A lysine on a target helix stands out at this site: the starting nanobody surrounds it with methionine, leucine and phenylalanine and pairs its charge with an aspartate. The target is a Peptidase M60 domain-containing protein from Clupeocephala, possibly just one domain of it. Nothing here is measured experimentally; structures and binding effects are computational predictions.

Target sequence: MWVALETYMQLQEQFGWDAFKKVFAAYHTMQNVPNDNKGKMNLYAETFSLAVNRNLAPFFKAWGWPIEPATEEKLSNMSVWSDHPMAQYD

Starting nanobody: EVQLVESGGGLVQPGRSLTLSCAASGFTISNYMMGWYRQAPGKQRELVAAILAGLTNYADSVKGRFTISRDNAKNSIYLQMNSLRPEDTALYYCAADNGRSRRGFDYWGQGTQVTVSS

Modelled complex:
């Protein structure tokens, strides 16, 4: 709960509310959304990354999200958000 | 049976434009992340553009020149390629995934050749 809130606060602070609106709009049109937590978290990482045109996989992994190699590959054409708030806690 | 069929490739001069098409059958594209990959001889395959639920992204090398789009009525995606350069020469593949494969995109077309040469 606190971890989830902080994760979203960091995204909002960096990318703004418009990014969340894009993600919500995209989800509205989706069918066959995953039923398991791992699948949901990977889809969210993909969708948010596309919404902001930035590879957010390292950020989500730093928060402990179970980001799969296939998700990282799908995001590989975008610049990595390497200086995300969690990068300082390595 | 899922099929992806690319078309629209060809030989063009530098600076010209081409539109690639990818027609999908056996599934509804609006439920899938769709992408265009390209592979030049001797190089690794790279993701050029992707579309998911209206969201798009592009490799830096094509940003501003290429546009991916989707037509749900025709169950097709397109790649508009403007200001083509010799380095865009490659075999272009359409790909699709429903977001959970460990192998990336699960469905692939056979590819359409784009050659940019004087």
């Amino acid at each position: 709960m606190w971890v989830a809130l902080e994760t979203y606060m960091q995204l909002q602070e960096q990318f703004g509310w418009d990014a969340f609106k894009k993600v919500f709009a995209a989800y509205h049109t989706m069918q066959n959304v995953p039923n398991d937590n791992k699948g949901k978290m990977n889809l969210y990482a993909e969708t948010f990354s596309l919404a902001v045109n930035r590879n957010l996989a390292p950020f989500f992994k730093a928060w402990g999200w179970p980001i799969e190699p296939a998700t990282e590959e799908k995001l590989s054409n975008m610049s990595v958000w390497s200086d995300h708030p969690m990068a300082q806690y390595d | 049976e899922v099929q992806l069929v690319e078309s629209g490739g060809g030989l063009v001069q530098p600076g010209r434009s081409l539109t690639l098409s990818c027609a999908a059958s056996g599934f509804t594209i609006s439920n899938y992340m769709m992408g265009w990959y390209r592979q030049a001889p001797g190089k690794q395959r790279e993701l050029v553009a992707a579309i998911l639920a209206g969201l798009t992204n592009y490799a830096d090398s094509v940003k501003g020149r290429f546009t991916i789009s989707r037509d749900n009525a025709k169950n097709s995606i397109y790649l508009q390629m403007n200001s083509l350069r010799p380095e865009d020469t490659a075999l272009y593949y359409c790909a699709a995934d429903n977001g959970r494969s460990r192998r990336g995109f699960d469905y692939w077309g056979q590819g359409t050749q784009v050659t940019v040469s004087s």

Numbering runs sequentially along each chain, without an antibody scheme, making that lysine target Lys74. Each candidate is compared with the parent sequence, the best design so far.

## Candidate 1

Is there any binding benefit from M33W/G54Y? Yes, a predicted benefit. In the binder's CDR1 loop, Trp33 keeps methionine's contacts with target Leu50 and Lys74 and also reaches Leu75. In CDR2, where glycine has no lasting contact, Tyr54 lies against target Lys22, Ala25 and Ala26 and hydrogen-bonds to the Lys22 backbone. Either ring may help by covering more nonpolar surface. Both are carried forward.

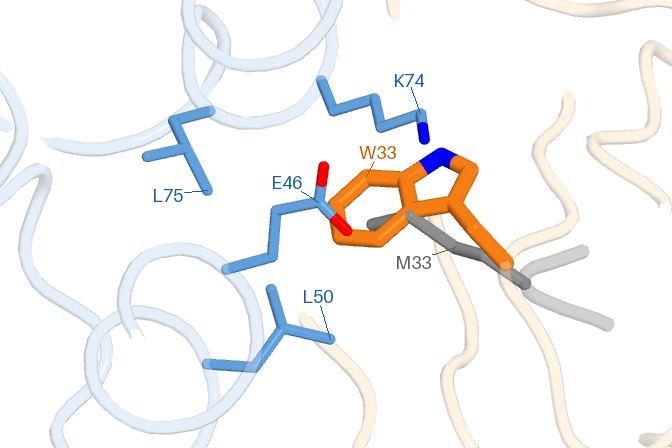
M33W beside target Glu46, Leu50, Lys74 and Leu75, with the old side chain gray, the new one orange and target residues blue. Here and below, any dashes link polar atoms that lie close in one sampled model; the text counts only contacts that most of the models share.

## Candidate 2

Weaker or stronger: the binder with Y32F/R102G? Much stronger, as modelled. Tyr32 only grazes the target, whereas Phe32 settles against target Val33, Pro34 and Leu43, a nonpolar patch that probably suits a ring without a hydroxyl. In CDR3, Gly102 gives up arginine's packing against target Glu68. Binder Trp33 also gains a hydrogen bond to target Glu46. Both substitutions join the parent sequence, their separate contributions unknown.

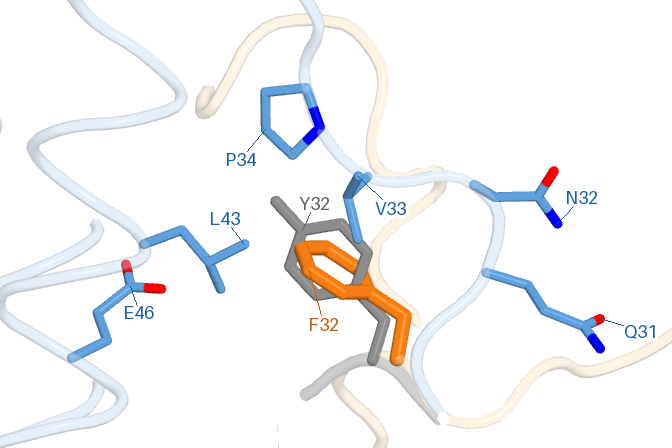
Y32F among target Gln31, Asn32, Val33, Pro34, Leu43 and Glu46.

## Candidate 3

What is the binding consequence of F32Y/A59S? Reduced binding is predicted. Restoring tyrosine loses the contacts with target Val33, Pro34 and Leu43, while CDR2's Ser59, like alanine, merely brushes target Asn77. The ring's hydroxyl is therefore the likelier cause.

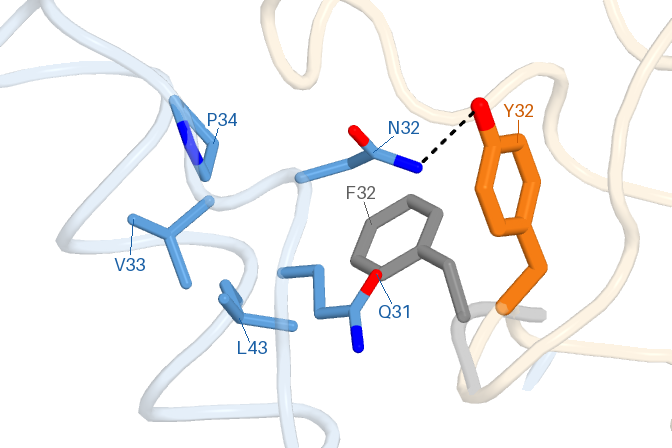
F32Y near target Val33, Pro34 and Leu43.

## Candidate 4

With S30G/R103V, would the binder hold the target more firmly? Yes, more firmly, by prediction. CDR1's Gly30 trades serine's packing against target Gln31 for a hydrogen bond between their backbones, perhaps because glycine bends more freely. CDR3's Val103, like arginine, hardly meets the target. Binder Thr28 gains a backbone hydrogen bond to target Asn32, and binder Ser101 bonds to target Asp36 and the Gly39 backbone. Both substitutions are kept.

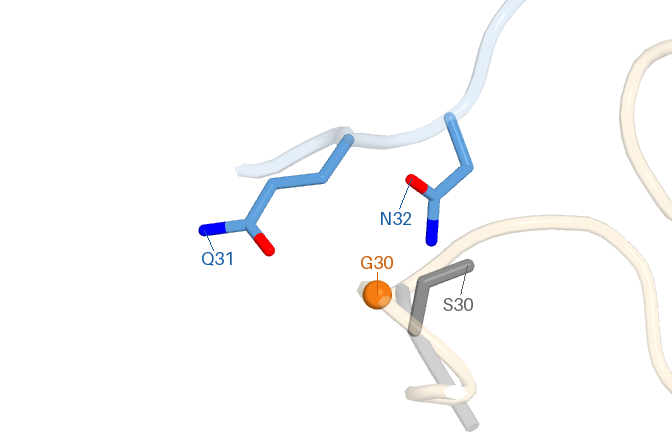
S30G beside target Gln31 and Asn32.

## Candidate 5

Does Y54D/G99L bring any binding benefit? None; it is a large predicted liability. Short, charged Asp54 loses tyrosine's hydrogen bond to target Lys22 and its packing against Ala25 and Ala26. CDR3's Leu99 reaches target Leu43, but CDR1's backbone bonds to target Gln31 and Asn32 disappear. The losses apparently outweigh the added packing.

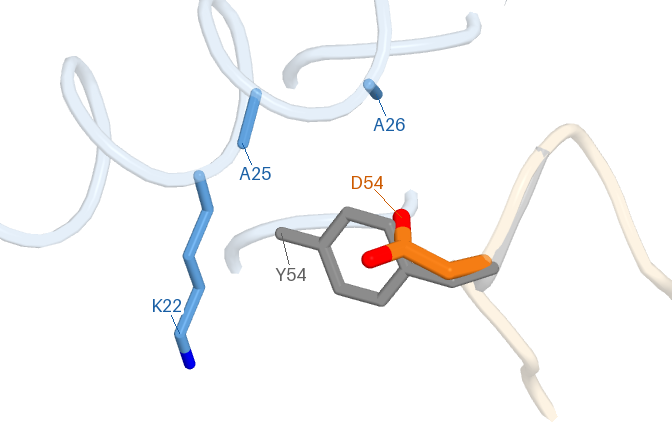
Y54D beside target Lys22, Ala25 and Ala26.

## Candidate 6

Is the binder weaker or stronger with F32N/W33Y? Weaker, in the computation. Small, polar Asn32 leaves the target's Val33, Pro34 and Leu43 patch. Tyr33 retains target Lys74 but loses Leu50 and the Glu46 hydrogen bond, suggesting that its hydroxyl cannot stand in for tryptophan's ring NH.

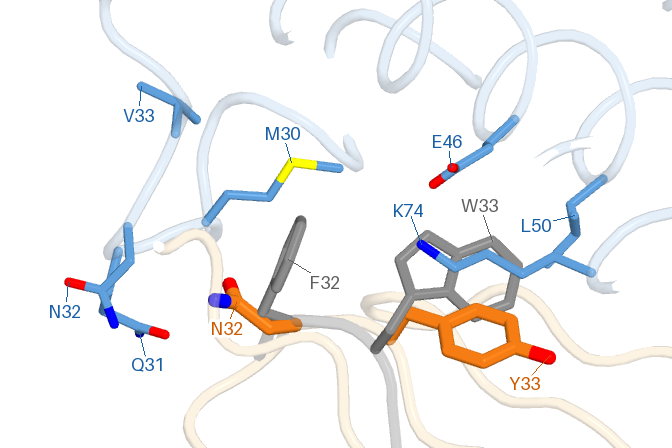
F32N/W33Y with target Met30 through Val33, Glu46, Leu50 and Lys74.

## Candidate 7

How does W33F/G102R affect binding? Predicted binding falls sharply. Phe33, smaller than tryptophan and lacking a side-chain hydrogen-bond donor, keeps target Lys74 but loses Glu46 and Leu50. In the parent sequence, Gly102 now makes a backbone hydrogen bond to target Glu68. Arg102 exchanges this for a salt bridge with target Asp36, which does not rescue the pair.

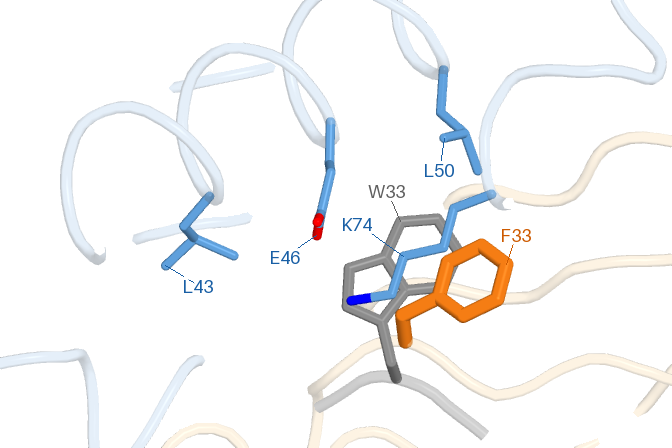
W33F among target Leu43, Glu46, Leu50 and Lys74.

## Candidate 8

Would A59Y/G104F give a firmer hold? No, a far looser one is predicted. Tyr59 rests against target Asn77, and CDR3's Phe104 against target Ala70 and Glu73, where the small original residues scarcely touch the surface. These added contacts do not explain the decline.

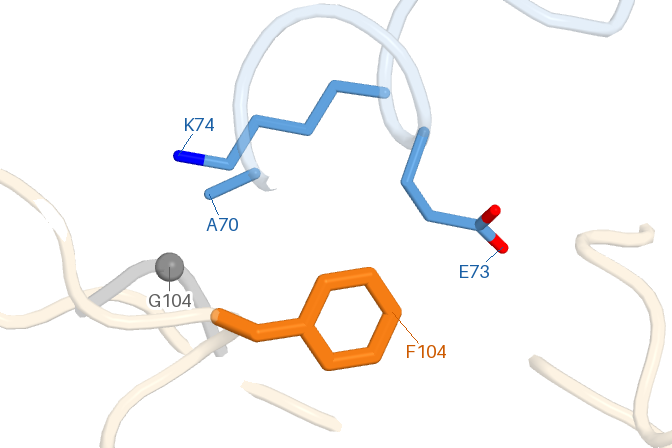
G104F beside target Ala70, Glu73 and Lys74.

## Candidate 9

Any binding benefit from G99I/G102S? None; the computed penalty is large. Ile99 adds bulk but, like glycine, only skims the target. Ser102 loses the bond to target Glu68, and CDR1 loses its backbone bonds to target Gln31 and Asn32. One or both glycines may permit a CDR3 shape that lets CDR1 sit closely.

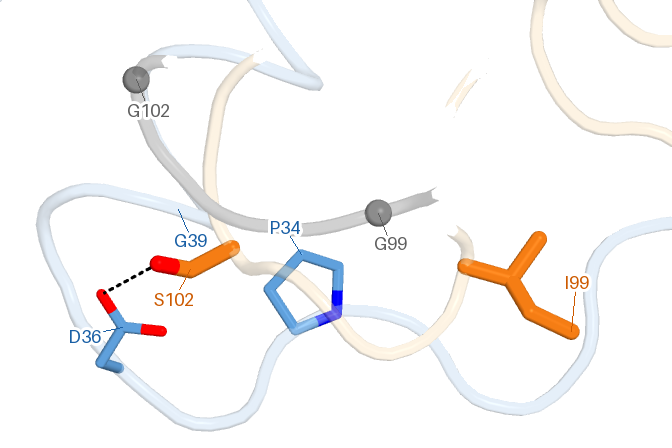
G99I/G102S near target Pro34, Asp36 and Gly39, with the old binder overlaid on the new pose.

## Candidate 10

Weaker or stronger: the binder with T28S/S101I? Neither; predicted binding is about the same. Ser28 preserves the bond to target Asn32, as a backbone interaction reasonably might. Ile101 drops serine's hydrogen bonds to target Asp36 and Gly39, so these seem dispensable, or are offset by binder Phe32's new contacts with target Met30 and Asn32. The parent sequence stays unchanged.

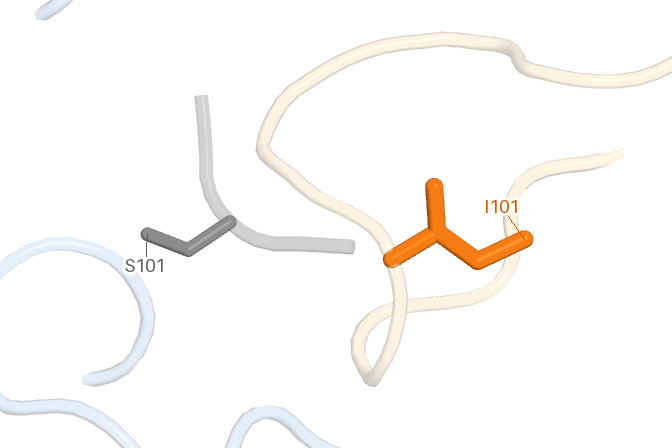
S101I with the old binder overlaid on the new pose and no target residue close enough to draw.

## Candidate 11

What does A53T/F105Q do to binding? It reduces it, as modelled. CDR2's Thr53 still meets target Ala26 and Met30, and CDR3's Gln105 still meets target Lys74, so the local contacts explain little. Both replacements are more polar and may pack less favorably. Farther away, CDR1 loses its backbone bonds to target Gln31 and Asn32.

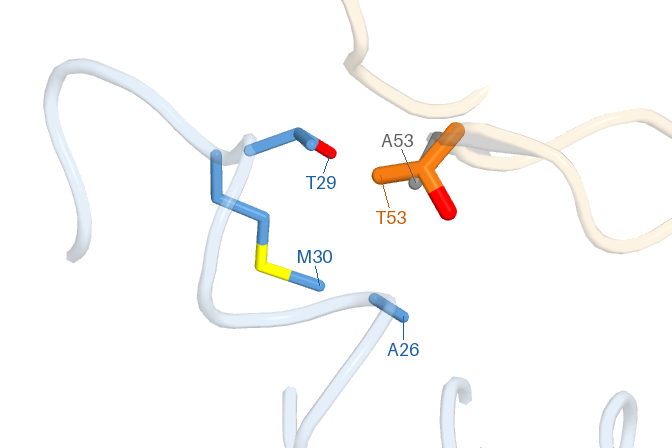
A53T beside target Ala26, Thr29 and Met30.

## Candidate 12

Would the binder grip more firmly with Y54S/N98T? No, much less firmly, by prediction. Ser54 keeps a hydroxyl but seems too short to bond to target Lys22 or cover Ala25 and Ala26. CDR3's Thr98 loses only a faint contact with target Asn32. CDR1's backbone bonds to the target loop also disappear.

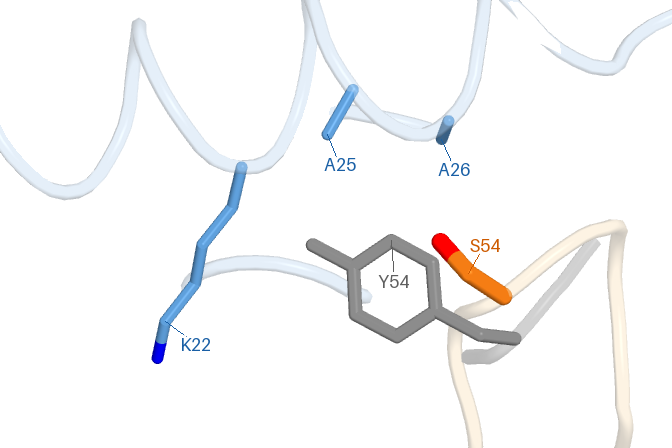
Y54S near target Lys22, Ala25 and Ala26.

## Candidate 13

Does binding benefit from G30E/W33E? No, the pair is a severe predicted liability. Glu30 loses the backbone bond to target Gln31. Glu33 forms a salt bridge with target Lys74, but also sits near target Glu46, formerly tryptophan's hydrogen-bond partner. Repulsion between the two acids probably contributes.

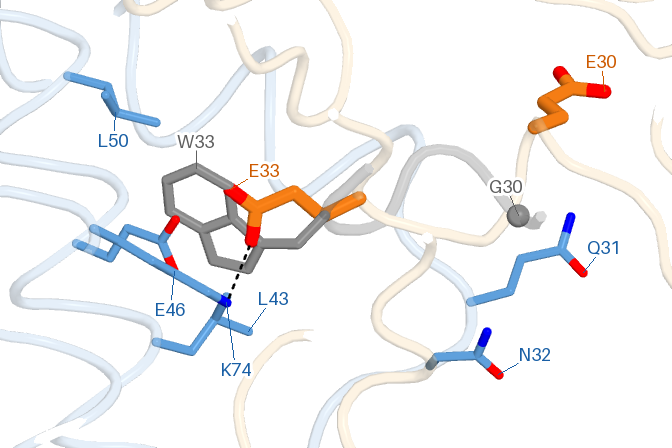
G30E/W33E with target Gln31, Asn32, Leu43, Glu46, Leu50 and Lys74.

## Candidate 14

Does G30Q/N98L make the binder weaker or stronger? Far weaker, as computed. Gln30 only grazes target Thr29 and Gln31, without glycine's backbone bond, and Leu98 lacks even asparagine's light touch on target Asn32. This again suggests that a side chain at binder position 30 hinders backbone pairing.

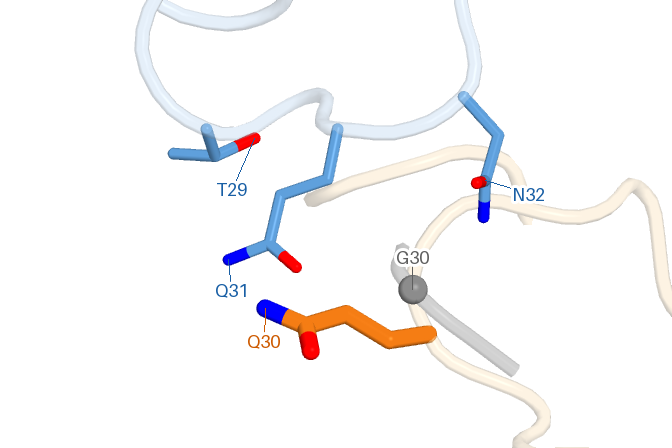
G30Q beside target Thr29, Gln31 and Asn32.

## Candidate 15

What follows for binding from L55G/G104E? Greatly reduced binding is expected. Gly55 removes the CDR2 leucine that covers target Ala26, Leu50 and Ala51, while Glu104 adds charge where glycine lightly meets target Ala70 and Lys74. Lost nonpolar packing is a plausible cause, but the binder cannot be placed reliably, so its new contacts are unknown.

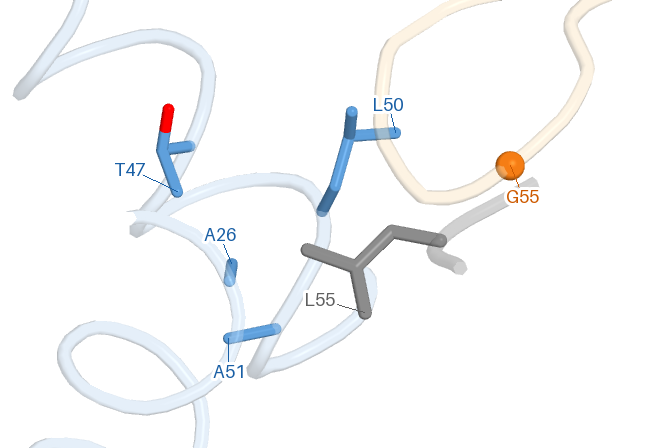
L55G with target Ala26, Thr47, Leu50 and Ala51.

## Candidate 16

Would G30S/G102H tighten the binder's hold? No, the predicted hold is far weaker. Neither new residue keeps a stable contact, so the glycines' backbone bonds to target Gln31 and Glu68 are gone. Binder Trp33 also loses its bond to target Glu46, suggesting a disturbance that spreads beyond the substituted positions.

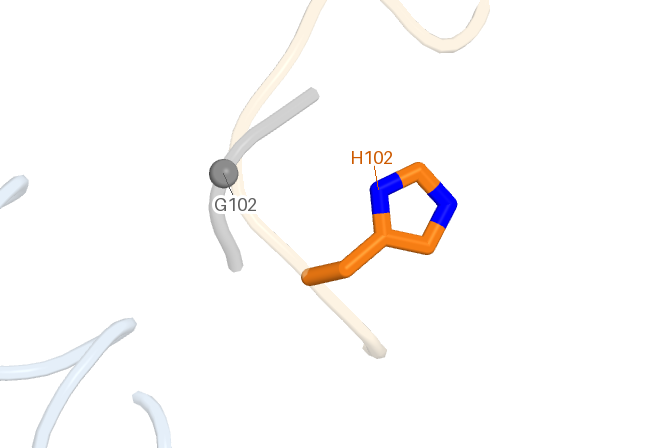
G102H with the old binder overlaid on the new pose and no target residue near enough to show.

## The resulting design

Candidate 4 is the best overall, with far better predicted binding than the starting nanobody. It carries S30G/Y32F/M33W/G54Y/R102G/R103V.

Final sequence: EVQLVESGGGLVQPGRSLTLSCAASGFTIGNFWMGWYRQAPGKQRELVAAILAYLTNYADSVKGRFTISRDNAKNSIYLQMNSLRPEDTALYYCAADNGRSGVGFDYWGQGTQVTVSS

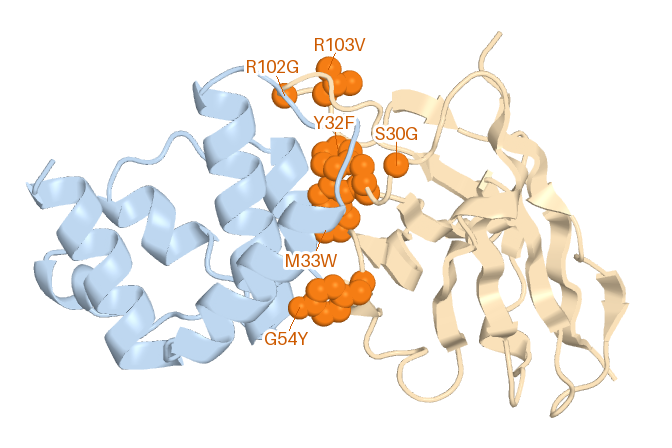
The whole final complex, with the target pale blue, the binder pale orange and side chains that differ from the start as orange spheres.

## What this target wants

Because substitutions come in pairs, single-position preferences are inferences. The predictions favor three aromatic anchors on the binder: Phe32 against target Val33, Pro34 and Leu43; Trp33 spanning target Leu50 and Lys74 while hydrogen-bonding to Glu46; and Tyr54 covering target Ala25 and Ala26 while reaching the Lys22 backbone.

They also favor glycine at binder positions 30 and 102, for backbone bonds to target Gln31 and Glu68. Nonpolar binder residues Leu52, Ala53, Leu55 and Phe105 supply further packing, and binder Asp97, never varied, pairs with target Lys74.

On the binder, the predictions argue against polar groups at 32, smaller rings or an acid at 33, short side chains at 54, stripping the leucine from 55, and added bulk at glycines 30, 99, 102 and 104. Extra contacts alone are a poor guide: the favored designs keep the aromatic anchors seated and CDR1's backbone close to the target loop.